Fitting a minibinder to a NUDIX hydrolase

How does a small protein cover a surface where greasy side chains lie among charges and exposed backbone? It has to match the shape of the nonpolar parts while compensating polar groups for the water they lose. That is the problem at this site on a NUDIX hydrolase from an Acidimicrobiia bacterium. Every structure and binding effect here is computed rather than measured.

The target is: MTGVGGFTVVGAATVAATSFLRLERLHLSAPDGTAVRRDVVRHPGAVAVVAVTGDGADGAVALLRQYRAPVNAEILEIPAGKLDIDGEDPEDAVRRELAEEAGLVPGELRLLADFYSAPGFTDERMRLYLATGCTPTERVPHGVEEEAAELVMVPVGDLPAMISAGVVGDAKSLVGLLMLLGEQG

The starting binder, 64 residues long, is: GKFYITLDLEKMTIEEAVEEFKEEYEEWVEENGSEDPEEQYADGLSSIAAASNRGDESVEIVFN

This is the structural model for those sequences.
Amino acid sequence: MTGVGGFTVVGAATVAATSFLRLERLHLSAPDGTAVRRDVVRHPGAVAVVAVTGDGADGAVALLRQYRAPVNAEILEIPAGKLDIDGEDPEDAVRRELAEEAGLVPGELRLLADFYSAPGFTDERMRLYLATGCTPTERVPHGVEEEAAELVMVPVGDLPAMISAGVVGDAKSLVGLLMLLGEQG
Amino acid sequence: GKFYITLDLEKMTIEEAVEEFKEEYEEWVEENGSEDPEEQYADGLSSIAAASNRGDESVEIVFN
């Protein structure tokens, strides 16, 4: 048994699963020996990307207007995808998701942040990248030929007002966009 | 079709809540269709887990 912070995992059982996600019941022993149960979501992890075209005040960021069932609303989000392909490293996943969702190829790609999305119930780990020098792919003009519904190219200069107005309601997107703005200021 | 369910976490185990959600969701999908049924199911499981860990008395799951 390996303990952390005085807690020891003494067992686990699968309650339900999908092809990419597992709901587990953990059995823990607290520091004082008390038995504790927690229901946790095991997640393969995800990547997300702030993708910028152009330079400075003339640049634009790719956002997606996506329906999110848990909040029953459309949310503006940076492109993101699960790390559920065996053998695919995070940078390859970012390039794939960016091409698929936004029709962009990064000139440079850099890790901005590496964090847990909601560690109160899931081990989902978000690796968040900055993609600069982005150019369109030859095959996919932005959303015209595919059901890449809801791609929105947002001028960088508009981001502060949109964030203040609450238009970006997604935590990973707020992190990425605020880090982008902080580097440019 | 809108999917809607409320699960009483004070009266059921997490296994019972998951089973009830699964049964109702599968029936709804059969009747209404879903663009991504596995993703919706995963979202529901995550909602149940989050509510359970918060100690909530119930959880509501809604899909359009």

Each design is made from the best one so far, which we call the parent. Mutations are always in the binder.

We begin with E15->Q and E39->F. Benchmarked against the parent, this variant ranks far lower for predicted binding. In the parent, E15 on helix 1 forms a salt bridge with target R25, and E39 on helix 2 forms one with target K82. Both charges go, and no reliable complex emerges. The lost pairings are a plausible cause, though we cannot separate them.

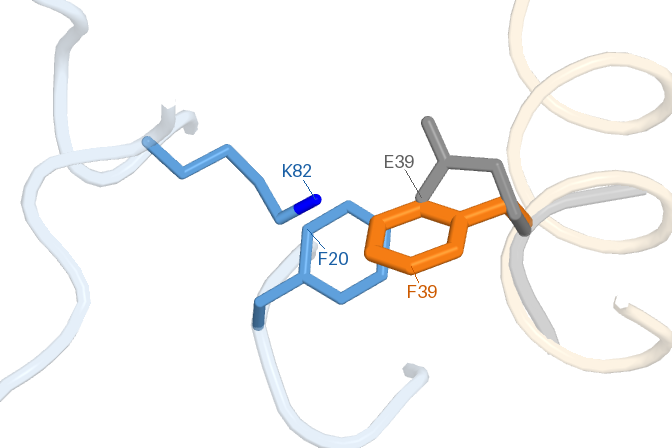
E39->F overlaid on the parent's pose near target F20 and K82, with the old side chain gray, the new one orange and target residues blue. In every panel, a dashed line is a polar contact in that particular model; a bond that most other predictions lack is treated as absent in the text.

The variant with E38->W and A50->T is predicted to bind much less strongly. On helix 2, E38 rests against target T18 and hydrogen bonds to S19, including its backbone, while A50 meets target F121. Tryptophan cannot accept hydrogen bonds as a carboxylate does, and threonine may crowd the ring. Either could be responsible.

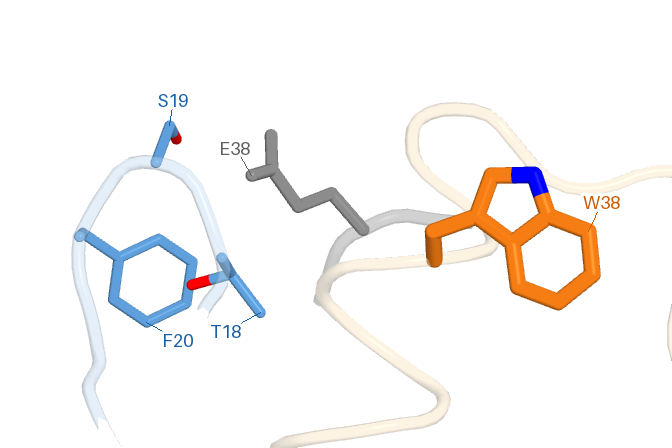
E38->W overlaid on the parent's pose, with target T18, S19 and F20.

For E15->V with Y41->R, the predicted call is far worse. Valine cannot keep the bridge to target R25, and arginine puts a flexible cation where the helix 2 tyrosine lies against target T18. Both losses may matter.

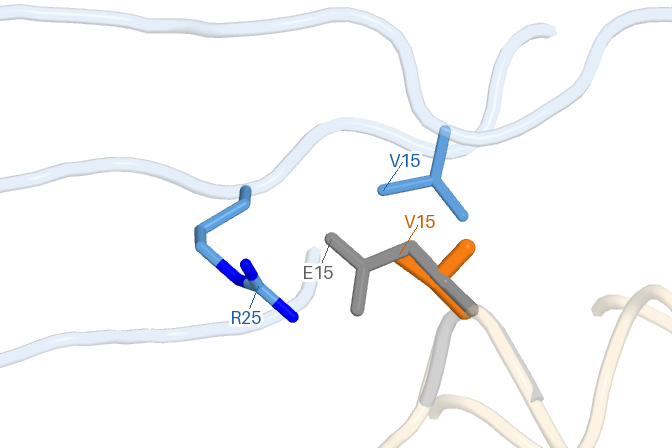
E15->V overlaid on the parent's pose, with target V15 and R25.

The D43->N and S46->D variant, set against the parent, is modelled as a much weaker binder. On helix 2, D43 contacts target P70, and S46 grazes target L21, V41 and F121. Burying a carboxylate among those nonpolar groups is likely costly, although neutralizing D43 may contribute.

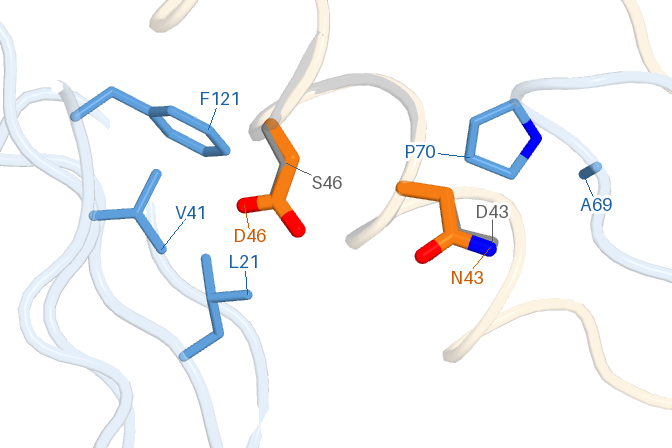
S46->D and D43->N overlaid on the parent's pose, with target L21, V41, P70 and F121.

If E35->H and N53->H are applied, binding is expected to go up. Loop residue 35, previously without a steady partner, now touches target V144. On helix 2, residue 53 trades a hydrogen bond to the backbone of target D39 for one to that of G120, and its ring lies against G120 and F121. The added packing may outweigh the contact that binder I14 loses with target V15. Both histidines go forward, sharing the credit.

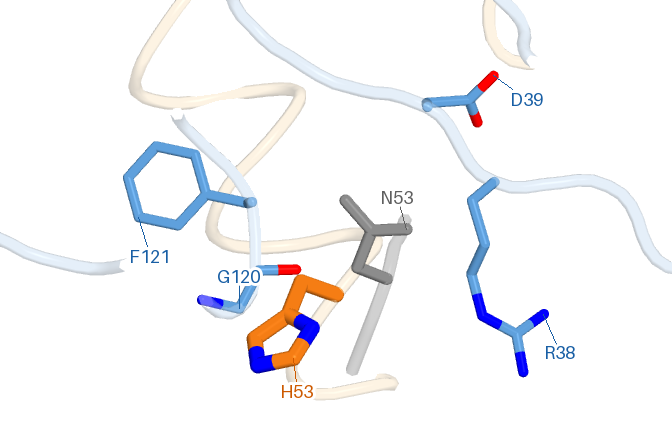
N53->H with target D39, G120 and F121.

With E38->S, the predicted grip on the target loosens sharply. The parent's glutamate fits against target T18 and S19 and hydrogen bonds to the latter. Serine is polar too, but probably too short to reach that loop. This single mutation shows that position 38 matters on its own.

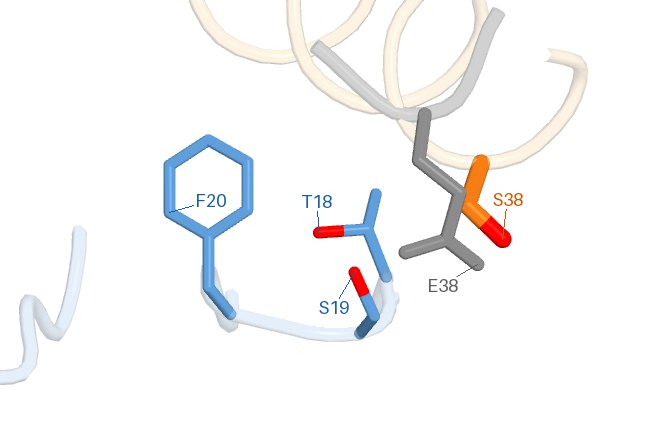
E38->S with target T18, S19 and F20.

Compared with the parent, A42->W ranks far lower for computed binding. This helix 2 alanine nestles against target F20 and L21, and with tryptophan the binder finds no dependable placement. The space apparently suits a methyl group and cannot take an indole.

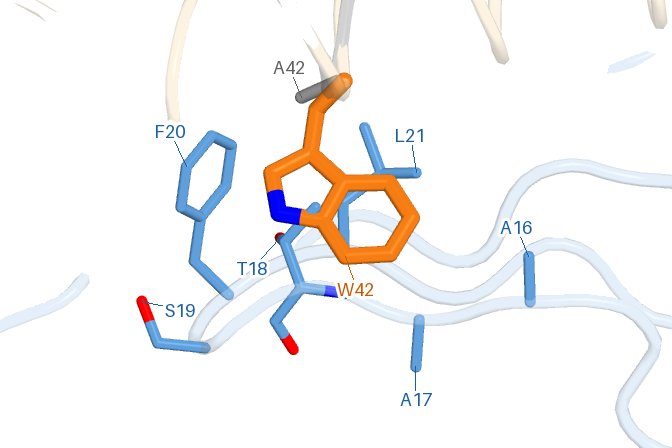
A42->W overlaid on the parent's pose, with target residues A16 through L21.

The S52->R variant is predicted to bind more strongly. In the parent, this helix 2 serine only brushes target D39, whereas arginine forms a salt bridge with it. The new charge also comes near target R25, but the attraction seems to outweigh that repulsion. R52 joins the parent.

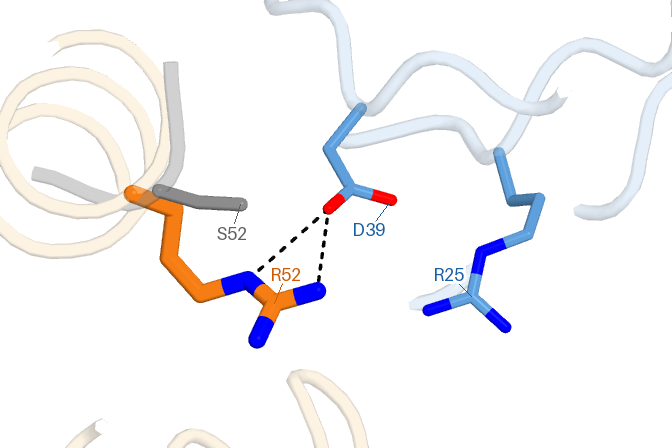
S52->R with target R25 and D39.

For H53->L with F63->I, the computed verdict is far worse. Leucine has no side-chain group to replace the histidine's hydrogen bond to target G120, and may fit F121 differently. Isoleucine removes the ring on strand 2 that meets target A69. We cannot say which costs more.

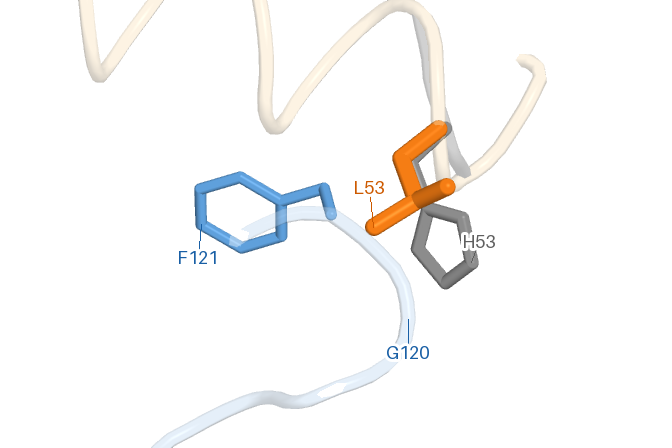
H53->L overlaid on the parent's pose, with target G120 and F121.

The I14->L and E15->N variant is predicted to be a much weaker binder than its parent. I14, on helix 1, sits against target L23 and D39, and leucine changes its branching. Asparagine gives up the salt bridge to target R25. Every design lacking E15 fares badly, though each carries a second mutation.

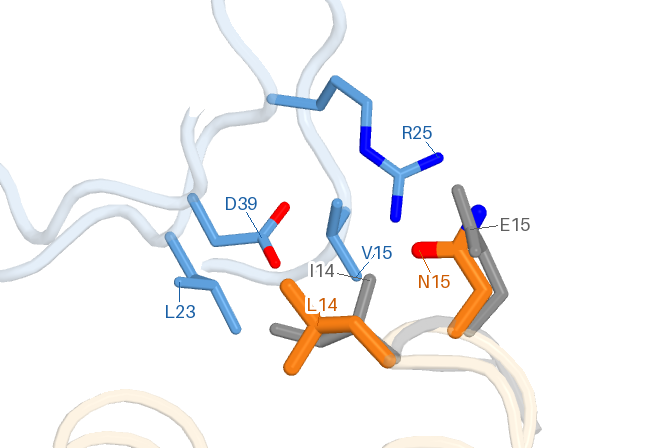
I14->L and E15->N overlaid on the parent's pose, with target V15, L23, R25 and D39.

If we apply L45->T and A50->S, modelled binding goes down steeply. On helix 2, L45 covers target A16 and L21, and A50 touches target F121. Both mutations bring hydroxyls to nonpolar contacts, and threonine also has less reach than leucine, which plausibly spoils the packing.

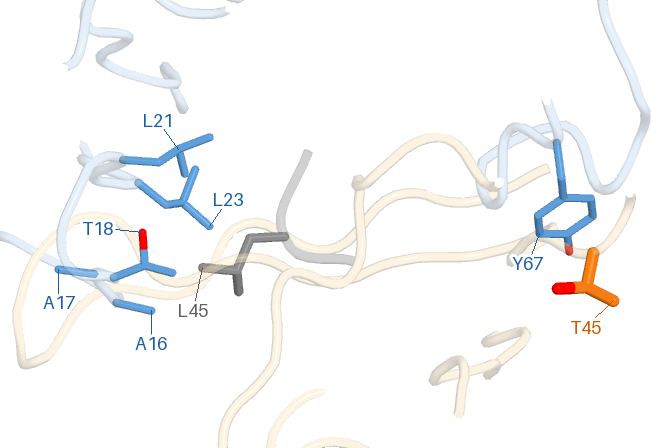
L45->T overlaid on the parent's pose, with target residues including A16, L21 and L23.

With E39->I and A49->M, the expected grip loosens greatly. Isoleucine cannot pair with target K82 as the glutamate does. A49, on helix 2, lightly touches target L23, V41 and F121, and methionine may overfill that gap, but the lost charge could be explanation enough.

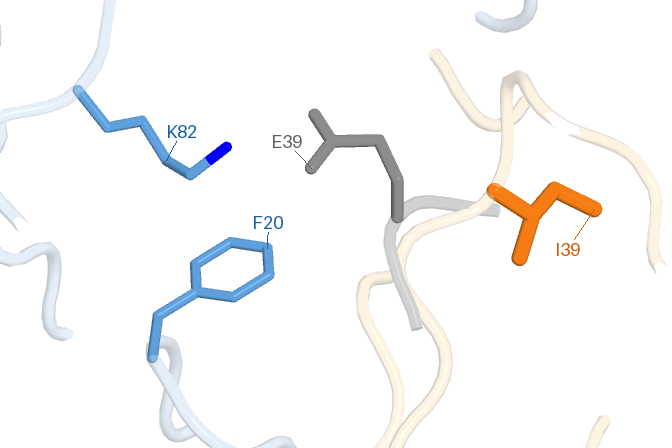
E39->I overlaid on the parent's pose, with target F20 and K82.

Against the parent, I14->A with A50->V ranks far lower for predicted binding. The first removes most of the side chain that meets target L23 and D39, and the second adds a branch beside target F121. A cavity, a clash or both could follow.

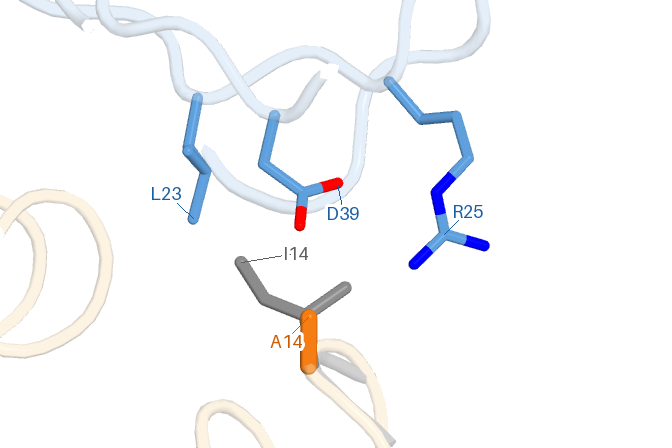
I14->A overlaid on the parent's pose, with target L23, R25 and D39.

The A17->V and S46->M variant is expected to bind more tightly. Where serine hardly reaches, methionine settles against target L21, V41, F121 and T122. A flexible nonpolar chain seems to suit this patch, consistent with the poor showing of the aspartate design. Residue 17, on helix 1, has no steady target contact before or after, so the contacts point to M46, though it is not tested alone. Both mutations are kept.

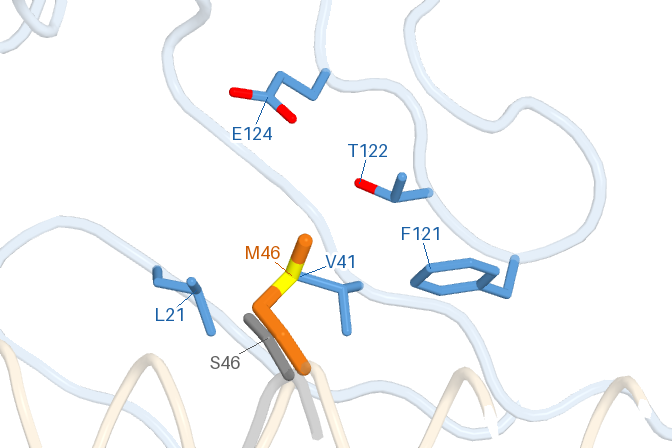
S46->M with target L21, V41, F121 and T122.

For K2->R with I14->V, the predicted call is little difference. Loop residue 2 loses a marginal contact with target N72. I14, which in this parent touches target V15 again, gives way to a valine that keeps V15 and D39 but loses L23. Binder R52 gains packing against D39, perhaps compensating. The parent stays.

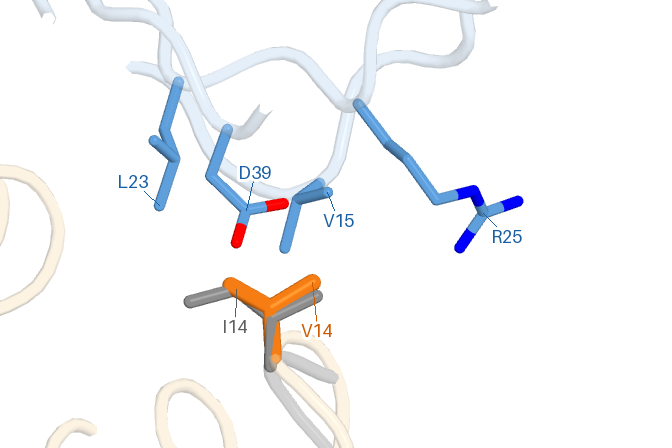
I14->V with target V15, L23 and D39.

The A49->G variant, set beside the parent, is computed to be a far weaker binder. Alanine's slight contacts with target L23, V41 and F121 hardly explain so large an effect. Glycine may instead destabilize helix 2, which carries most of the interface.

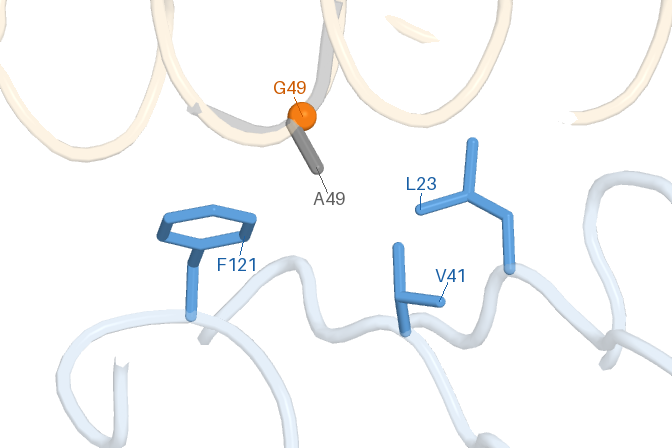
A49->G overlaid on the parent's pose, with target L23, V41 and F121.

If E27->K is applied, binding is expected to stay roughly flat. Neither side chain at this helix 1 position holds a contact with the target, which probably explains why reversing the charge matters little. The mutation is not kept.

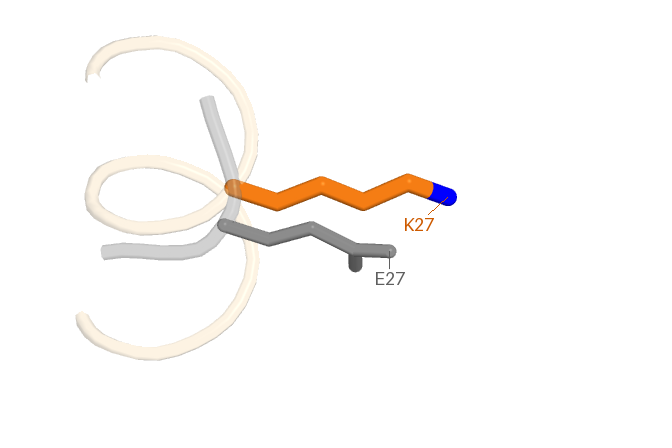
E27->K, with no target residue near enough to draw.

The best design therefore carries A17->V, E35->H, S46->M, S52->R and N53->H. It ranks far above the start for predicted binding, and its interface is modelled with confidence, although the contact between binder H35 and target V144 no longer appears.

Its sequence is: GKFYITLDLEKMTIEEVVEEFKEEYEEWVEENGSHDPEEQYADGLMSIAAARHRGDESVEIVFN

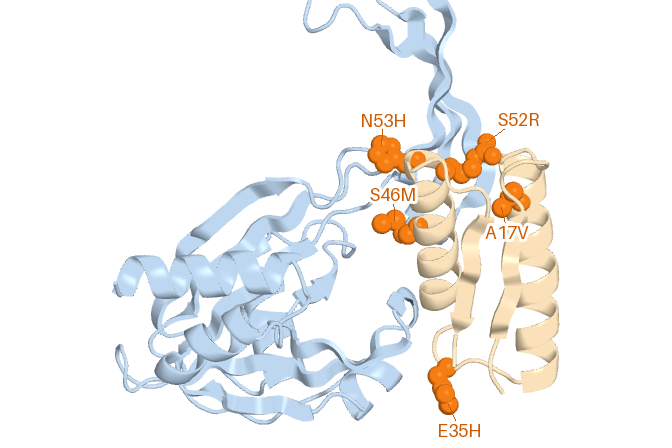
The final complex, with the target pale blue, the binder pale orange and side chains that differ from the start as orange spheres.

So what does this target want? The predictions favor a helix with nonpolar side chains sized to the surface: methionine at 46 for the patch around target L21, V41 and F121, leucine at 45, and alanines at 42, 49 and 50. On the other helix, position 14 appears to accept isoleucine or valine.

Around that core, they favor polar groups with enough reach: glutamate at 38 for target S19, arginine at 52 for target D39, and histidine at 53 for target G120 and F121. Glutamates at 15 and 39 look worth keeping opposite target R25 and K82. The evidence is cleanest at 38, 42, 49 and 52, where single mutations isolate the effect. The predictions argue against serine at 38, great bulk at 42 and glycine at 49 and, less directly, against giving up the salt bridges or putting charges and hydroxyls on the nonpolar face.